# Minibinder design against an acyl-CoA dehydrogenase/oxidase domain

A tryptophan, set beside a leucine and an alanine on one helix, is the landmark of this site on the acyl-CoA dehydrogenase/oxidase C-terminal domain-containing protein from Pseudomonadota. The surrounding surface is mostly helical and mixes nonpolar side chains with several arginines.

Target sequence: MMSRLVPSICLGEEGRGLKLALETLGRIRLAQVCARAVGKATRVQKLSIDYASQRSQFNQTLDQFQLIQQMLADSAMEINAARLTVLQTAWEADQGQDVKARISMAKVQASEMLGRVVDRGVQILGGLGYCKDLPMERYYRDSRIYRIYDGTSEIHRTVIAKNLSHGNSSLYQIPLNS

Starting minibinder, 68 residues: FYRVIQLAIQAGDNELIYKKADLANYLVLKREYIARAAAGDEEAEEIIEEIEEEIEELEEEIEEMLRQ

Predicted complex (target, then binder):
Amino acid sequence: MMSRLVPSICLGEEGRGLKLALETLGRIRLAQVCARAVGKATRVQKLSIDYASQRSQFNQTLDQFQLIQQMLADSAMEINAARLTVLQTAWEADQGQDVKARISMAKVQASEMLGRVVDRGVQILGGLGYCKDLPMERYYRDSRIYRIYDGTSEIHRTVIAKNLSHGNSSLYQIPLNS
Amino acid sequence: FYRVIQLAIQAGDNELIYKKADLANYLVLKREYIARAAAGDEEAEEIIEEIEEEIEELEEEIEEMLRQ
């Protein structure tokens, strides 16, 4: 059951009212879509790991086969990257930074990551026919809904690209490591 | 806000925790708009009313879930 979006009607600062509306919707989107996608993907990953460590074929647990190992590792890397993006975005918002474009990045990244993690989970848990006893149908439906809810991935990519064209270097120049 | 996001990430598939995180987020947003209204933002009151409607719906949903 999804919350309604809060539309902006602020007219106190011309043009600023529209920006304030998008910032408010972004705070809602980060929590209700992006963070939830990361949380659900984490749940699917745990189910996949637990199953692969206990289920055996050819006298080995599934997690001993390289194809399964690859799927678990890819999901772990993608979940980790999305989680860090979502948390960084929330931290930047608390610092007073304009996170509108980064929220669009987080939305695309988290929603598309959830789809890939669910697809891998279905494969690990024995394909579509063997997953009837688990909530994989709900996770599969959630992954599709999150891509559409609050704007499609295509719309958000347009927001990101327009921000890059207007000189927003923070989308590619943040310190990441050394 | 960061803590609200952490709660939502940690919820996994727990719908009650998600709704509590949503409520916390709306309460923060409501407080921000109350401050804007006090500073003279004439449109903030309507946004506050919309946020209050979402809060009321969430509180009812959470109470119903806790009775189960």

All structures and binding outcomes here are computed, not measured. Each mutant is made from, and compared with, the best design so far, called the parent. Replacements are always in the binder.

## 1. Positions 13 and 28

This mutant carries D to E at position 13 and V to A at position 28. Versus the parent, it is probably the weaker binder.

In the parent, D13 reaches from a loop to form salt bridges with target K40 and R138 and a hydrogen bond with target Y139. V28, on helix 2, only grazes target R27. Glutamate keeps the charge but may be too long for this polar cluster. The mutant cannot be placed reliably on the target, however, and either replacement could be responsible.

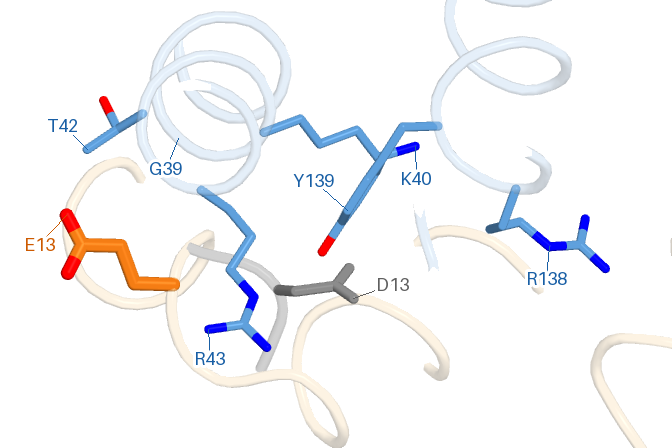
D to E at position 13 near target K40, R138 and Y139, with the old side chain gray, the new one orange and target residues blue. In every panel, a dashed line is a polar contact in that particular model; the text follows the consensus of the predictions, so the two can differ.

## 2. Position 54

The replacement is E to R at position 54, on helix 3. Predicted binding trails that of the parent.

Binder E54 forms a salt bridge with target R4, and arginine turns that pair into like charges. This may contribute to the decline in this parent, but the modelled complex is too uncertain to show it.

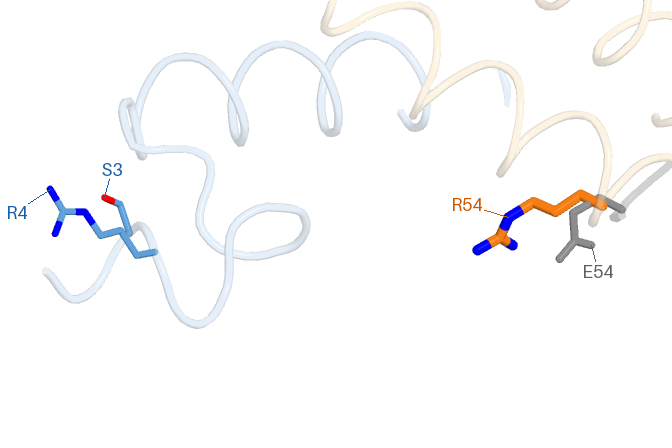
E to R at position 54, beside target S3 and R4.

## 3. Positions 25 and 41

This mutant combines N to D at position 25 with D to G at position 41. Its predicted recognition of the target is poorer than the parent's.

N25, on helix 2, hydrogen bonds to the backbone of target R27, while D41 lies in a loop with no lasting contact. Aspartate lacks asparagine's donor group and brings a charge near nonpolar target I28 and A31. Glycine could also loosen the loop. No dependable complex emerges to distinguish these explanations.

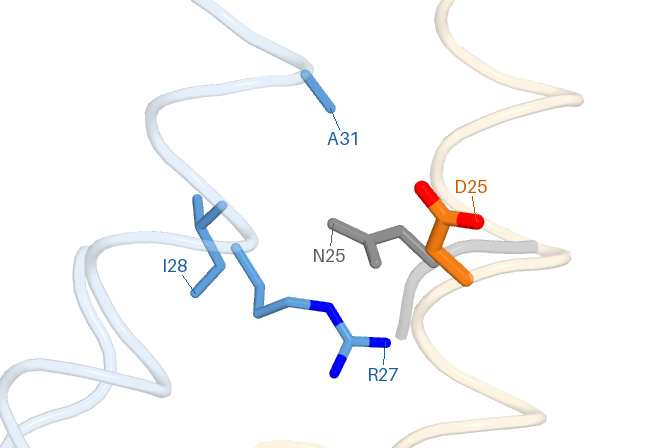
N to D at position 25 near target R27, I28 and A31, with the mutant laid onto the parent's pose.

## 4. Positions 1, 32 and 46

The replacements are F to L at position 1, E to V at position 32 and E to D at position 46. The mutant is expected to bind more weakly than the parent.

Binder F1 rests against target R27, L30, A90 and A93, and its backbone hydrogen bonds to target D94. Binder E32 pairs with target R27, and E46 has no stable partner. Leucine offers less surface and valine cannot form a salt bridge, but the mutant's position is unresolved and neither change can be singled out.

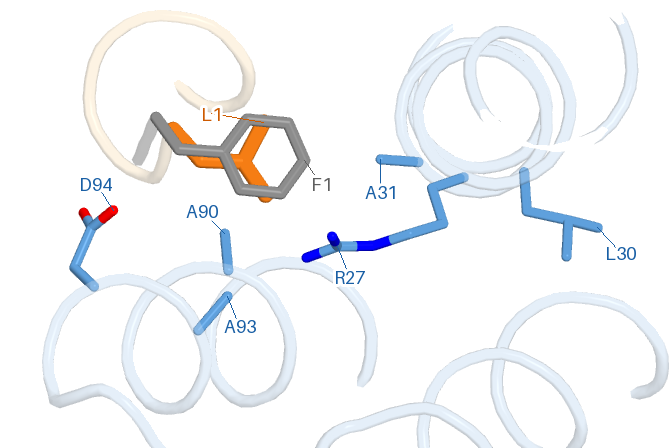
F to L at position 1, among target R27, L30, A90, A93 and D94.

## 5. Positions 26 and 36

Helix 2 receives Y to F at position 26 and R to Q at position 36. Computed binding falls below that of the parent.

Binder Y26 leans on target I28, a contact phenylalanine should also be able to make, and binder R36 has no persistent contact. The mutant yields no trustworthy pose, and the parent's contacts do not explain why.

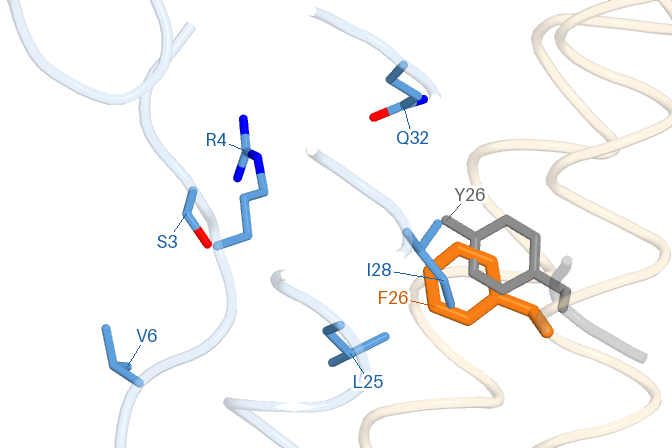
Y to F at position 26, near target I28 and Q32.

## 6. Positions 2, 5 and 12

This mutant has Y to F at position 2, I to Y at position 5 and G to V at position 12. Recognition of the target is predicted to be poorer than in the parent.

On helix 1, Y2 lies against target L87, A90 and W91, and I5 fits among target L30, A31, A35 and A90. Loop residue G12 skims target G39 and K40. Tyrosine may crowd the space that isoleucine fills, and valine may strain the loop. With no reliable placement for the mutant, both remain conjectures.

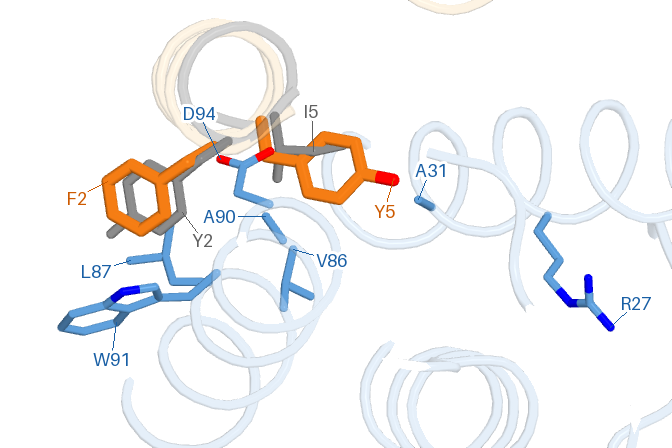
I to Y at position 5 and Y to F at position 2, near target A31, L87, A90 and W91.

## 7. Positions 1 and 2

The replacements are F to H at position 1 and Y to W at position 2. Against the parent, this mutant is probably the weaker binder.

The parent's F1 and Y2 cover the nonpolar patch around target A90, and both hydrogen bond through their backbones to target D94. Histidine is more polar and tryptophan bulkier, so either might fit poorly. The modelled arrangement is too doubtful to reveal new contacts.

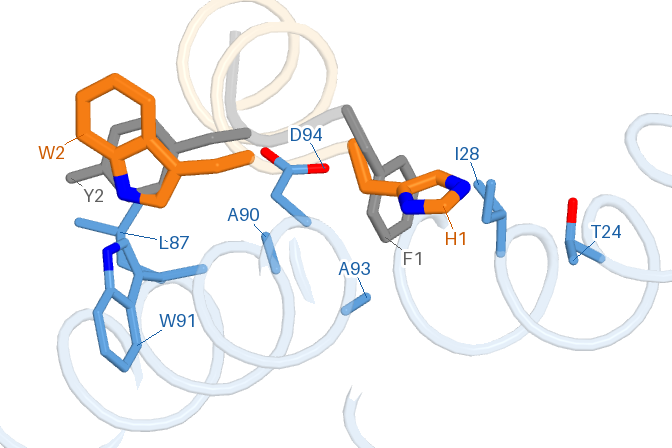
Y to W at position 2 and F to H at position 1, near target L87, A90, W91 and D94.

## 8. Positions 25 and 54

This mutant pairs N to L at position 25 with E to R at position 54. Its predicted binding surpasses that of the parent.

L25 trades the hydrogen bond to the target R27 backbone for nonpolar contact with target I28. R54 loses the salt bridge to target R4 and finds no steady substitute. Because R54 alone is unfavorable in mutant 2, leucine is the likely source of the gain. A hydrophobic side chain apparently suits this spot, consistent with the decline of the mutant carrying D25. Both replacements carry forward.

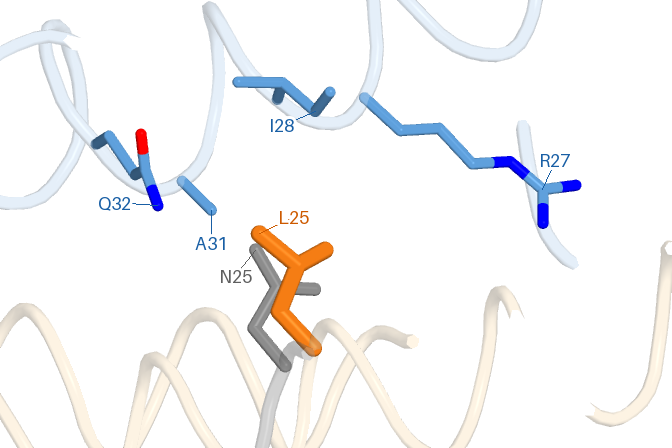
N to L at position 25, beside target R27, I28, A31 and Q32.

## 9. Positions 41 and 46

The replacements are D to E at position 41 and E to L at position 46. Modelled recognition of the target improves over the parent.

The longer E41 just reaches target L20, where D41 has no regular contact. On helix 3, E46 forms a salt bridge with target K19 in the current parent, whereas L46 has no consistent partner. These contacts do not account for the gain. The mutant becomes the parent.

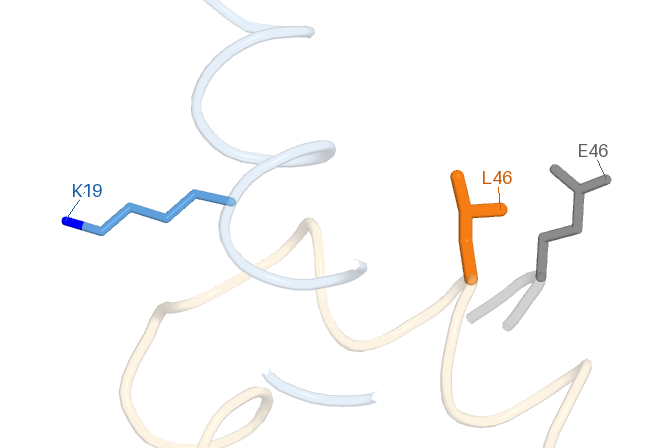
E to L at position 46, near target K19.

## 10. Position 8

The replacement is A to E at position 8, on helix 1. Versus the parent, the mutant is probably the stronger binder.

A8 only brushes target A31 and A35. E8 lies against target A31 and forms a salt bridge with target R36, although binder I5 loses contact with target A35 in this model. Glutamate seems well suited, with a nonpolar stem for the alanine and a charged tip for the arginine. E8 is retained.

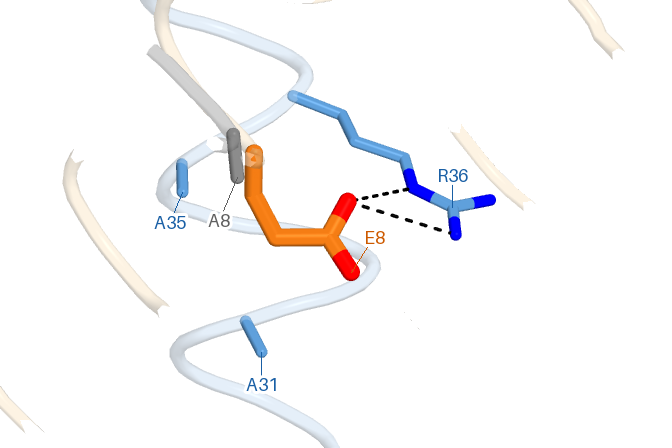
A to E at position 8, with target A31, A35 and R36.

## 11. Positions 18, 28 and 33

Helix 2 receives Y to Q at position 18, V to Y at position 28 and Y to N at position 33. Computed binding exceeds that of the parent.

Q18 keeps the contact with target R36, and Y28 lightly touches target R27 and D94, where V28 has no steady contact. N33 preserves the hydrogen bond to target T24 but gives up the ring's packing against target L20 and T24. Elsewhere, binder L25 gains target Q32, binder L29 regains target T24 and I28, and binder E32 no longer sits near like-charged target D94. The helix may simply seat better, though no single replacement can take the credit. All three carry forward.

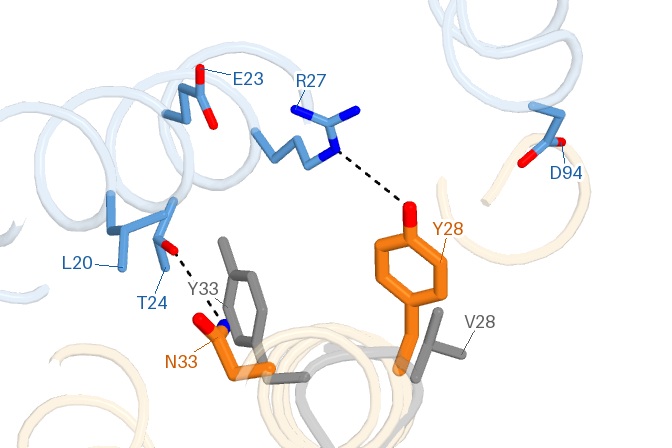
Y to N at position 33 and V to Y at position 28, near target L20, T24, R27 and D94.

## 12. Position 39

The replacement is A to G at position 39, on helix 2. Predicted recognition is about equal to the parent's.

Neither side chain holds a contact with the target, which plausibly explains the indifference. The parent stays.

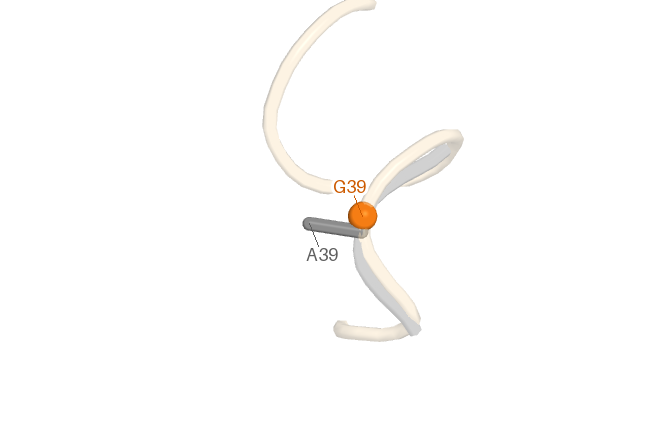
A to G at position 39, with no target residue close enough to be drawn.

## 13. Positions 22, 33 and 43

This mutant has D to K at position 22, N to L at position 33 and E to K at position 43. It is expected to bind about as well as the parent.

K22 still touches target Q32 but loses the hydrogen bond to it and the salt bridge to target R36. L33 exchanges the hydrogen bond to target T24 for packing against target L20. K43 remains beside target G17 but loses the salt bridge to target R16. Binder E8 gains contacts with target Q32 and A35, while binder D13, E41 and I47 lose theirs with target K40, L20 and T24, respectively. The gains may offset the losses, or these polar links may matter little. The parent stays.

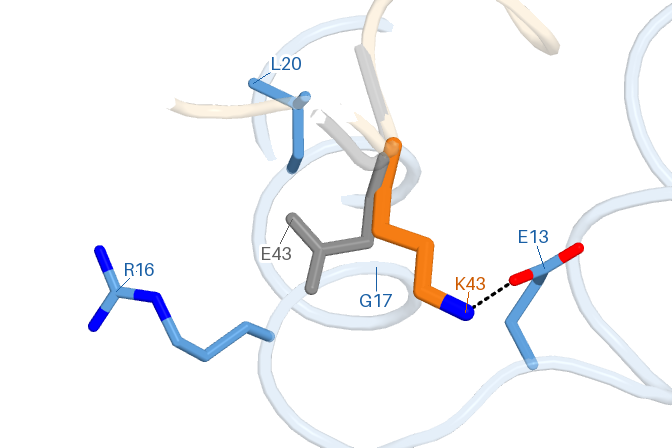
E to K at position 43, near target R16, G17 and L20.

## 14. Positions 1 and 50

The replacements are F to L at position 1 and E to P at position 50. Modelled binding resembles that of the parent.

L1 keeps target A90 and the backbone hydrogen bond to target D94, but loses target R27, L30 and A93. Binder Y28 now settles against target R27, perhaps compensating. On helix 3, P50 keeps the contact with target L5 and adds target S8. Leucine is thus tolerated at position 1 here, so it need not be the cause of mutant 4's decline. Neither replacement is kept.

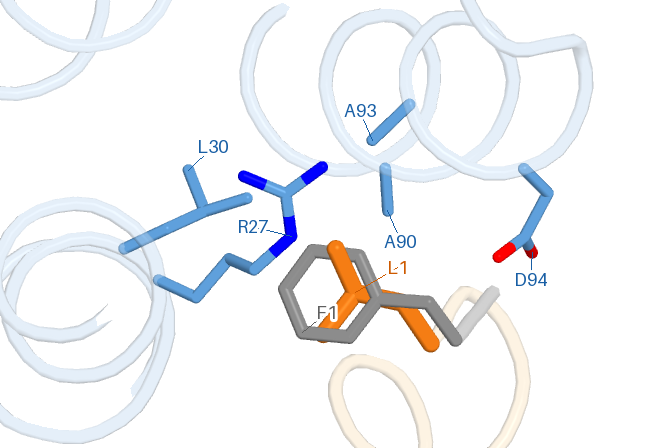
F to L at position 1, with target R27, L30, A90, A93 and D94.

## 15. Positions 9 and 53

This mutant carries I to V at position 9 and E to F at position 53. Its predicted recognition of the target is poorer than the parent's.

On helix 1, I9 spans target A35 and L87, but the shorter V9 reaches only A35. On helix 3, F53 meets target R4, where E53 has no lasting contact. Underfilling the nonpolar patch is a plausible cause, though the two replacements are not separated. The parent stays.

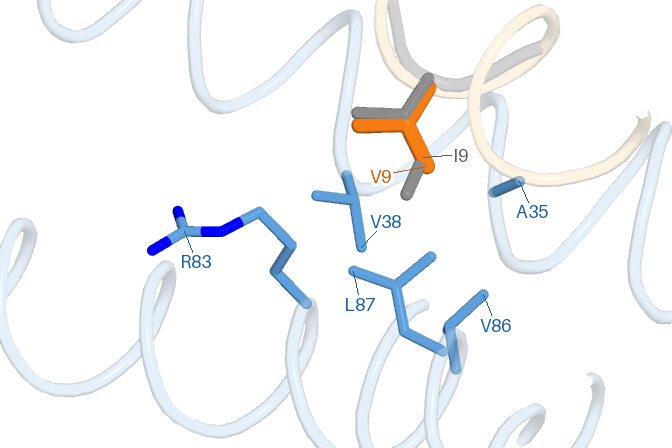
I to V at position 9, among target A35, V38, R83, V86 and L87.

## The best design

Mutant 11 is the best overall. It is predicted to bind far better than the starting design, with a confidently modelled interface. Its new residues are E8, Q18, L25, Y28, N33, E41, L46 and R54.

Final sequence: FYRVIQLEIQAGDNELIQKKADLALYLYLKRENIARAAAGEEEAELIIEEIEERIEELEEEIEEMLRQ

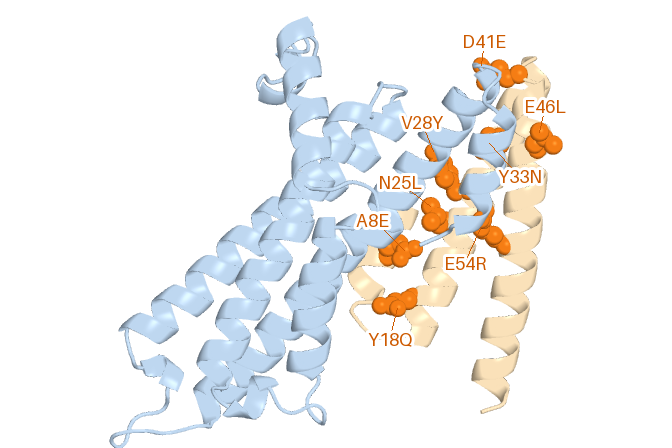
The final complex, with the target pale blue, the binder pale orange and side chains that differ from the start as orange spheres.

## What this target wants

The predictions favor hydrophobic coverage of target L30, A31, A35, L87, A90 and W91, supplied by binder F1, Y2, I5 and I9. Binder L25, Y26 and L29 extend this coverage over target I28. The best-supported gains are leucine at binder position 25 and glutamate at position 8, which reaches target R36.

Around this core, the models place binder D13 against target K40, R138 and Y139, and binder D22 and E43 against target R36 and R16. Those last salt bridges and the hydrogen bond from binder N33 appear negotiable, at least when changed together.

The predictions argue for caution with a charge at binder position 25, larger rings at positions 2 and 5, a polar ring at position 1, a shorter side chain at position 9 and a longer acid at position 13, although each of these warnings comes from a combined mutant. Binder R54 is unfavorable when tested alone, so its presence in the final design is no reason to copy it.